A tryptophan on one strand of the target, a bacterial DUF3224 domain-containing protein, was the most distinctive residue of the binding site. The site also took in aromatic and charged side chains on the strands and small residues in the loops, and was covered by a helical minibinder of 91 residues. All structures described here were modelled, and every effect on binding is a prediction drawn from them rather than a measurement.

Target sequence: MDGTFQITEWDENAYNDSGDGVKKSHAKIKQQYSGAIIGASELQYLMSYQSATTAVFVGFEVVNGVIDGKSGTITLQHNGKFENGVASSEFSIVTGSGTGELAGVEGNGSFRSGAAGQASYQLTLTA

Starting binder sequence: GEEELKREEREIREGLQFFALMIILMAFGNPTKEEKEFLIEALIELSEKEKKEVEEEVIELAIEFVKAPKEEKREITKKILKVIKEKYNRR

Computed backbone of the complex, before any changes:
Amino acid sequence: MDGTFQITEWDENAYNDSGDGVKKSHAKIKQQYSGAIIGASELQYLMSYQSATTAVFVGFEVVNGVIDGKSGTITLQHNGKFENGVASSEFSIVTGSGTGELAGVEGNGSFRSGAAGQASYQLTLTA
Amino acid sequence: GEEELKREEREIREGLQFFALMIILMAFGNPTKEEKEFLIEALIELSEKEKKEVEEEVIELAIEFVKAPKEEKREITKKILKVIKEKYNRR
Repeated sequence: MDGTFQITEWDENAYNDSGDGVKKSHAKIKQQYSGAIIGASELQYLMSYQSATTAVFVGFEVVNGVIDGKSGTITLQHNGKFENGVASSEFSIVTGSGTGELAGVEGNGSFRSGAAGQASYQLTLTA
Repeated sequence: GEEELKREEREIREGLQFFALMIILMAFGNPTKEEKEFLIEALIELSEKEKKEVEEEVIELAIEFVKAPKEEKREITKKILKVIKEKYNRR
């Protein structure tokens, strides 16, 4: 199942800056989902920048909405990168994180940002 | 280092994308709270055409930004924001 999301809030602050261009930061981001997921999410990434144009990141995203016709929340665990002007991530549903009609769901997916800031995602439910 | 700066410059010249500009500004530009809110509004509200125009107009400023010492980046951030604000206000 697939769709898009749009960033609606973005607050990023350095917590480690070595002064030679290597930077660690904490990004707090809010997003709005369309397509197979309809709802909003809040996420926190730990960013490790190798330069202003390259990074890797990890983090957790809580999605609150309707997923494949089921309402509730899930937590996604992300492992991502920023390179060549594109942010991308592979993520999985944290086992046991689902609430409401999403209780017990498992799955994985990915996203890739577009040049304009809207991202495309794919989600596969495995349970 | 010097090799990292050359790589950054090359990547920007080959095709600065609006989302990459957002990362540069949000992570390295030390924007104020009000500036962060404006940048998100621009990200949402500017059309693809308007974003492309901003990308083209700010390539040299983005290169200047990545080459500049830390204490000079704030002034360049203000210049880039001015370009984005002018585009936004002419919508």

In the starting model, helix 2 of the binder lay across target Trp10, Tyr49 and Phe82, while helix 3 followed the strand from target Gln6 to Asp11. Helices 1, 4 and 5 added mostly polar contacts. Each mutant was compared with the parent sequence, meaning the best design up to that point.

In the Phe19His mutant, binding was predicted to be far weaker than in the parent sequence. The phenylalanine, on helix 2, had rested against target Ile7, Trp10, Ala87 and Ser113. Histidine retained only Ser113 of these, hydrogen bonding to it and to the backbone of target Gly85 and Gly114. The new bonds apparently could not repay the loss of nonpolar contact.

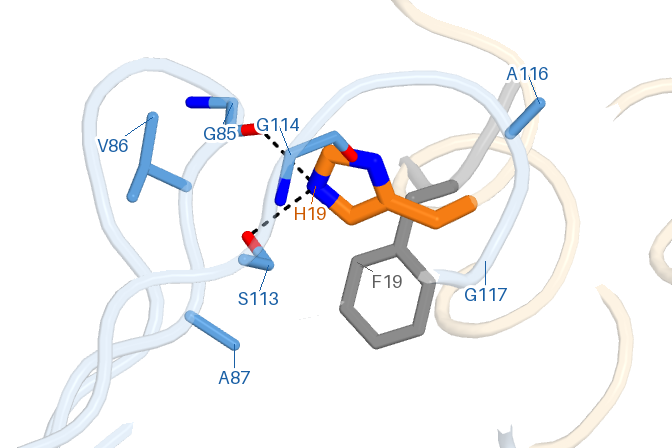
Phe19His is shown with the old side chain in gray, the new one in orange and target residues, including Gly85, Ala87, Ser113 and Gly114, in blue. Throughout, dashed lines are the polar contacts of just the one model drawn; the text goes by what most predictions agree on, which may be fewer bonds.

For Leu43Lys, on helix 3, the computed verdict was a loss. Leucine had only grazed target Gln6, Ile7, Ala116 and Gly117, and lysine grazed just Gln6 and Gly117. Such marginal contacts explained little, although a charge may be costly at a partly sheltered position.

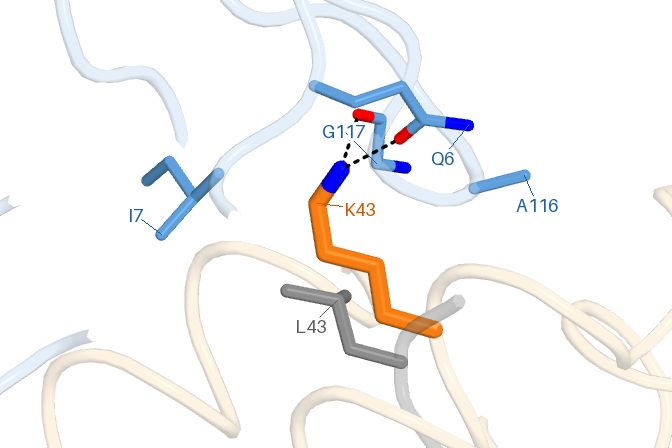
Leu43Lys is shown beside target Gln6, Ile7, Ala116 and Gly117.

With Ile40Val, binding was expected to increase, and the substitution was carried forward. Both side chains sat on helix 3 against target Thr8, Glu9 and Trp10, so the contacts alone did not account for the gain. Valine is also branched and hydrophobic but has one carbon fewer, and it may have fitted the strand more comfortably.

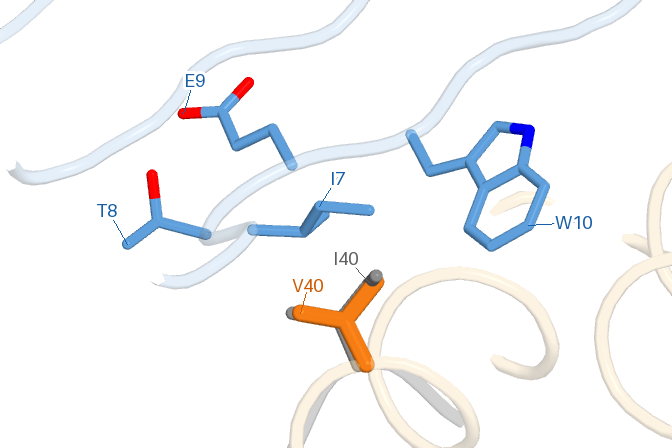
Ile40Val is shown with the target strand from Ile7 to Trp10.

Predicted affinity after Val40Tyr was greatly reduced. Whereas valine had fitted against target Thr8, Glu9 and Trp10, this mutant could not be placed reliably on the target. A plausible inference was that the space between helix and strand could not hold an aromatic ring.

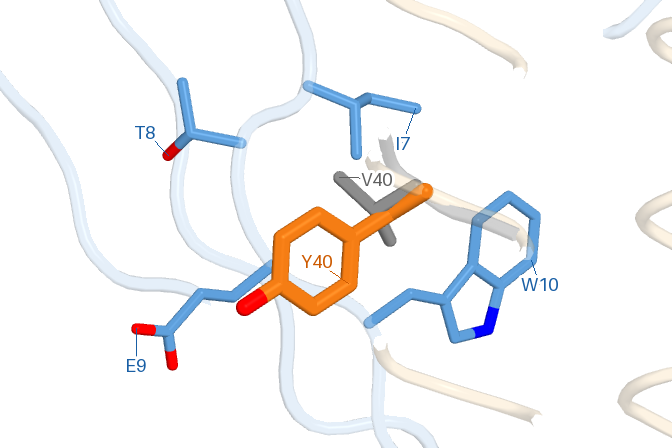
Val40Tyr is shown with target Ile7, Thr8, Glu9 and Trp10.

Introducing Ile23Val into helix 2 raised the modelled affinity, and this mutant became the parent sequence. Valine touched the same target aromatics as isoleucine, namely Trp10, Tyr49 and Phe82. With the partners unchanged, the cause remained uncertain, but the shorter side chain may have eased crowding among the rings while preserving hydrophobic contact.

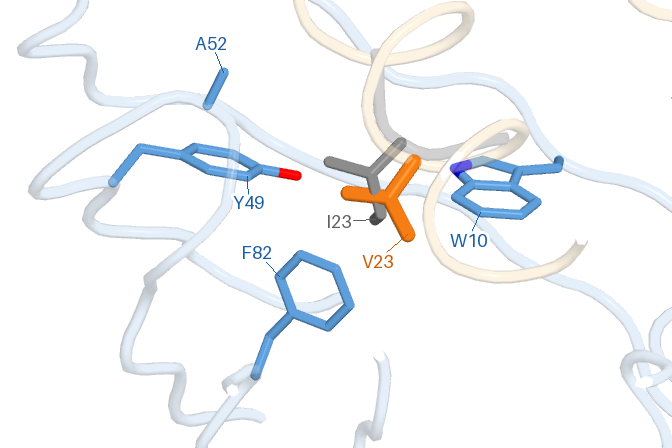
Ile23Val is shown among target Trp10, Tyr49, Ala52 and Phe82.

Mutant Gln17Tyr showed sharply diminished binding in the prediction. Glutamine, in the loop before helix 2, had hydrogen bonded to the backbone of target Asn84 and touched Ala115, whereas tyrosine found no lasting partner. Binder Phe18 now met target Trp10, Ala116 and Gly117, but binder Glu8 lost target Ser51 and Ala52, and binder Ile44 lost target Gln6. These scattered changes suggested that the ring had shifted the binder's seating.

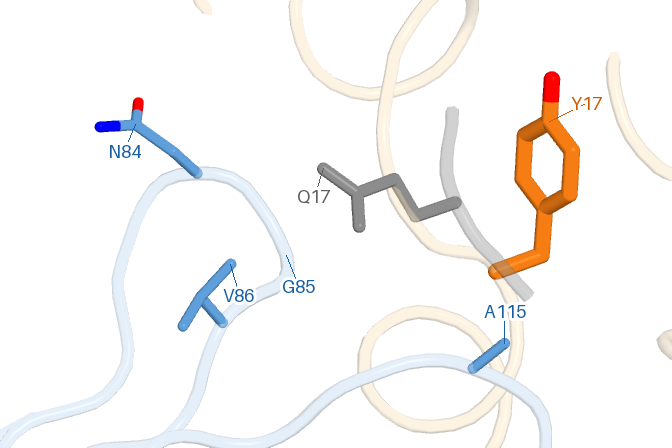
Gln17Tyr is shown near target Asn84, Gly85, Val86 and Ala115.

In the Phe28Tyr mutant, the computed association was much weaker than in the parent sequence. This helix 2 phenylalanine had contacted target Gly21, Lys23, Tyr49 and Ala52. Tyrosine hydrogen bonded to the Gly21 backbone but left Tyr49. Although binder Glu11 and Phe18 gained contacts, binder Val23 lost target Trp10, and binder Glu8 lost target Ser51 and Ala52. Accommodating the hydroxyl may have pulled the helix off its aromatic partners.

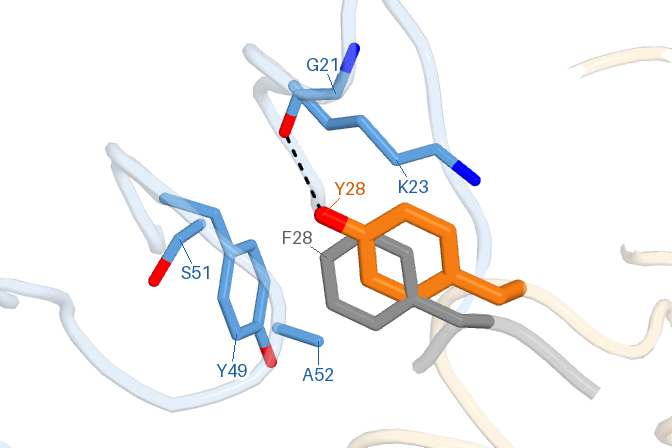
Phe28Tyr is shown with target Gly21, Lys23, Tyr49 and Ala52.

The predicted verdict on Lys70Gln, in helix 5, was roughly neutral, and lysine was retained. Its salt bridge with target Asp17 disappeared, and glutamine formed no persistent contact in its place. The ion pair probably contributed little, as is common where water competes for both charges.

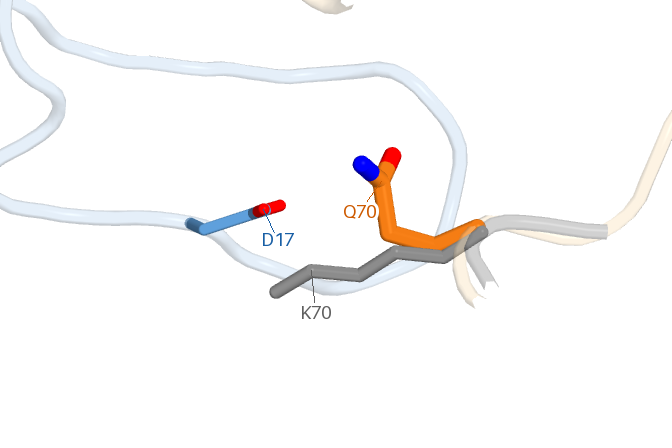
Lys70Gln is shown with target Asp17.

Once Val40Asn was introduced, binding was expected to decrease. Asparagine stayed against target Glu9 and hydrogen bonded to the Trp10 backbone, but gave up valine's packing with Thr8 and Trp10. Binder Leu43 and Ile44 rearranged their contacts along the strand, and binder Phe19 lost target Ser113. Small size alone thus seemed insufficient at position 40, where nonpolar character also appeared to matter.

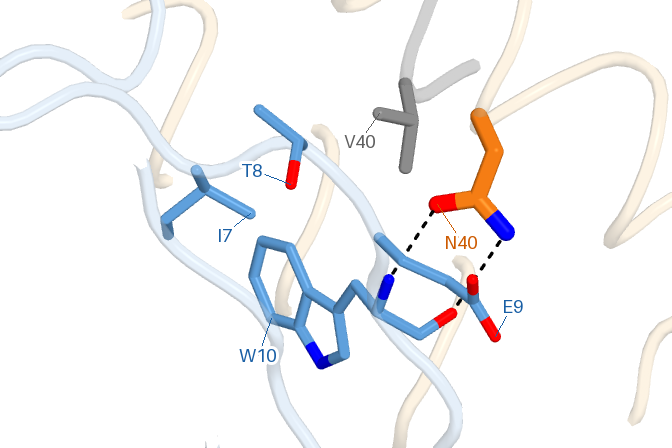
Val40Asn is shown alongside target Ile7, Thr8, Glu9 and Trp10.

Modelled affinity after Ala27Trp was severely reduced. The binder's alanine, on helix 2, had lain against target Tyr49 while its backbone hydrogen bonded to target Lys23. No dependable arrangement emerged for the mutant complex. The helix probably approached the target too closely here to admit an indole ring.

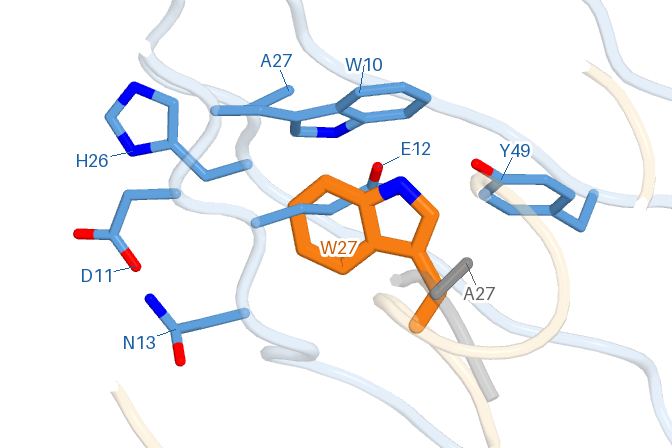
Binder Ala27Trp, laid onto the pose of the earlier design, is shown with target residues including Trp10, Glu12, His26 and Tyr49.

Introducing Lys51Gln into helix 4 kept the predicted affinity about level, and the substitution was not adopted. Lysine had leaned on target Ala116 and hydrogen bonded to its backbone, while glutamine merely brushed Ala116 and Gly117. Either those interactions were dispensable, or new contacts of binder Ile24 with target Ala52 and binder Glu48 with target Ala115 compensated.

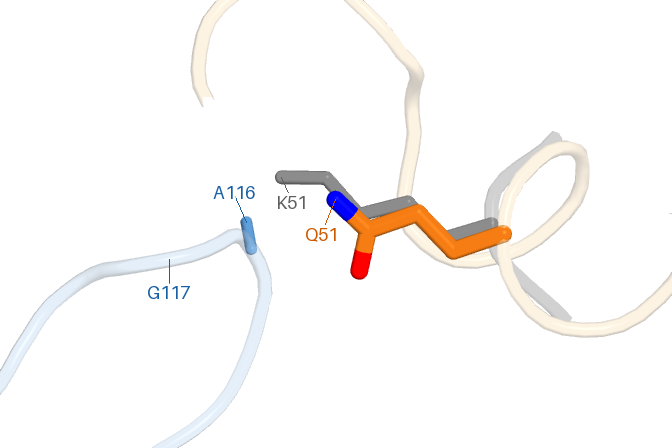
Lys51Gln is shown beside target Ala116 and Gly117.

For mutant Phe19Trp, computed binding was greatly diminished. In the current parent sequence, phenylalanine contacted target Trp10, Phe82, Ala87, Ser113 and Gly117, and its backbone hydrogen bonded to that of Ala115. Tryptophan kept most of this packing and reached target Ile7, but lost Gly117 and the backbone bond. Together with the histidine result, this implied that the position depended on the size and nonpolar surface of a phenyl ring more than on aromaticity itself.

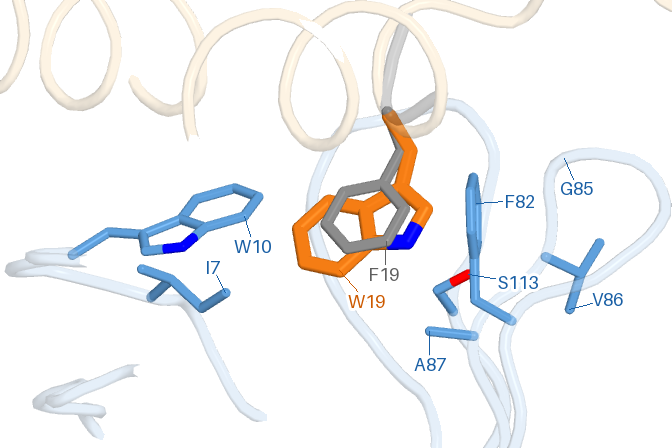
Phe19Trp is shown among target Ile7, Trp10, Phe82, Ala87 and Ser113.

In the Gln17Thr mutant, binding was predicted to be stronger, and the substitution joined both valines in the parent sequence. Threonine remained against target Ala115 without the hydrogen bond to Asn84, and binder Ala20 regained a contact with target Phe82 seen in the starting model. A compact loop residue, unlike the bulky tyrosine, may have let the beginning of helix 2 settle more closely.

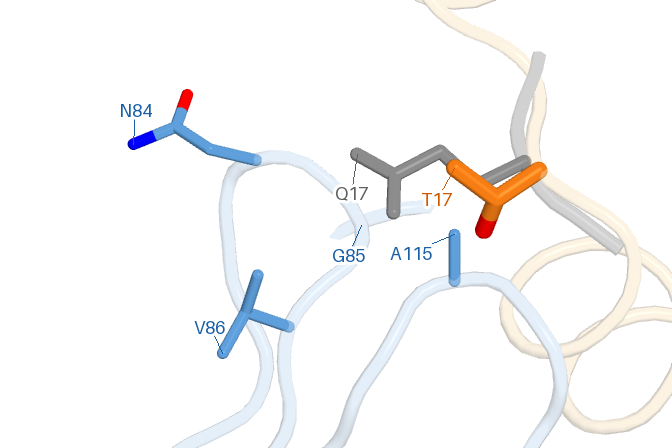
Gln17Thr is shown with target Asn84, Gly85, Val86 and Ala115.

For Lys36Tyr, on helix 3, the modelled verdict was a large loss. Lysine had formed a salt bridge with target Asp11 and hydrogen bonds to Asn13 and the Glu12 backbone. Tyrosine kept the backbone bond and lay along target Trp10, Asp11 and Glu12. The added surface seemed a poor exchange for a positive charge on this acidic stretch of strand.

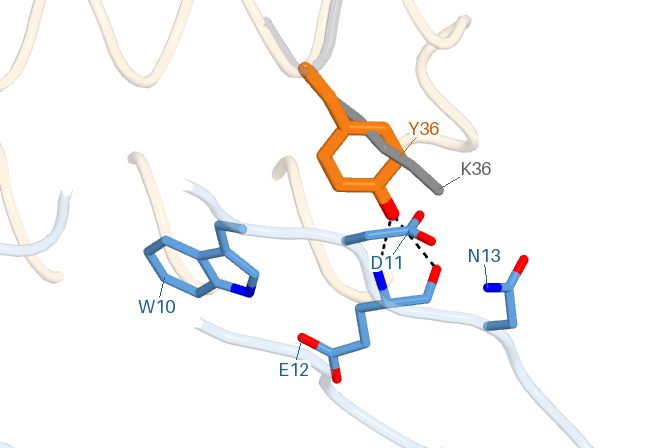
Lys36Tyr is shown with the target strand from Trp10 to Asn13.

With Glu4Arg, on helix 1, binding was expected to stay about level with the parent sequence, which was left unchanged. Arginine preserved the contact with target Ser51 and added a salt bridge to target Asp20 and a hydrogen bond to its backbone. The cost of ordering and desolvating a long, flexible side chain may have cancelled their benefit.

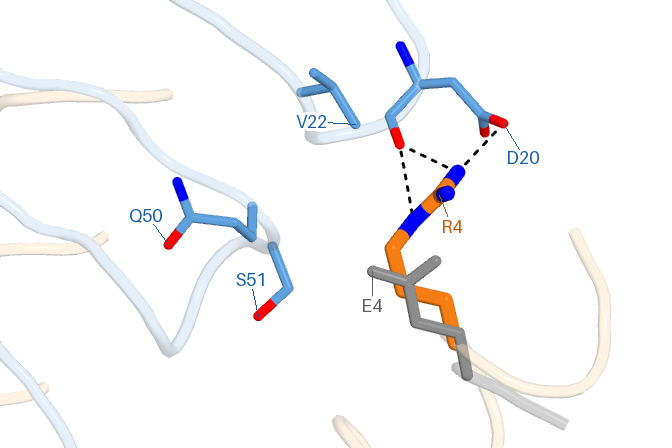
Glu4Arg is shown near target Asp20, Val22, Gln50 and Ser51.

Predicted affinity after Phe19Asn was reduced. Asparagine exchanged the ring's packing against target Trp10, Ala87, Ser113 and Gly117 for hydrogen bonds to the backbone of Gly114, Ala115 and Gly117. Binder Thr17 moved from target Ala115 to Gly85, and binder Lys51 lost target Ala116, while binder Phe18 and Leu43 gained contacts. As with histidine, polar bonds apparently failed to replace the phenyl ring, though the contacts did not make clear why this loss was milder.

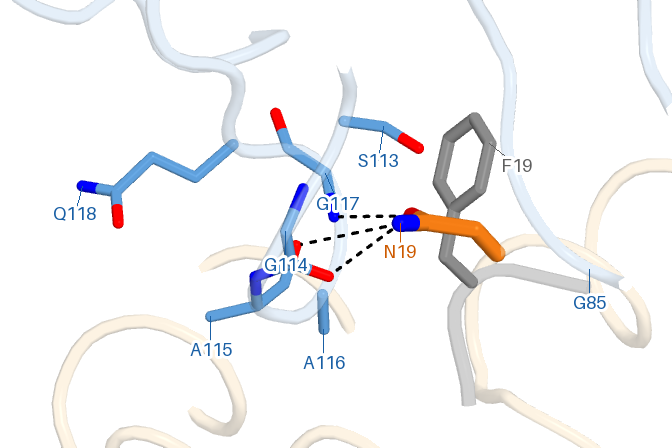
Phe19Asn is shown with target Gly85 and the segment from Ser113 to Gln118.

The best design overall combined Gln17Thr, Ile23Val and Ile40Val, and was predicted to bind far better than the starting design.

Final binder sequence: GEEELKREEREIREGLTFFALMVILMAFGNPTKEEKEFLVEALIELSEKEKKEVEEEVIELAIEFVKAPKEEKREITKKILKVIKEKYNRR

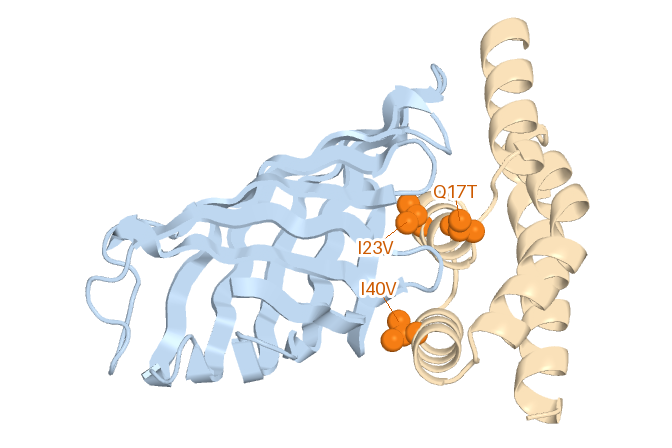
The final complex is shown with the target in pale blue, the binder in pale orange and the side chains that differ from the start as orange spheres.

Taken together, the predictions favored a closely fitted hydrophobic surface around target Trp10, Tyr49 and Phe82. On binder helix 2, this meant phenylalanine at positions 19 and 28, valine at 23 and alanine at 27. Binder Met22 and Met26 also contacted the tryptophan, but were not varied. Helix 3 was best served by a small nonpolar valine at 40 and by lysine at 36, facing target Asp11, with leucine preferred to lysine at 43. In the binder's loop, a compact threonine was favored at 17, while the charged positions 4, 51 and 70 each tolerated the one substitution tried.

The predictions disfavored bulky rings at binder positions 17, 27 and 40, a larger or more polar side chain at 19, an added hydroxyl at 28 and tyrosine in place of the charge at 36. New hydrogen bonds obtained at the expense of nonpolar packing consistently accompanied weaker predicted binding, whereas each predicted gain came from a modestly shorter side chain that kept its packing partners.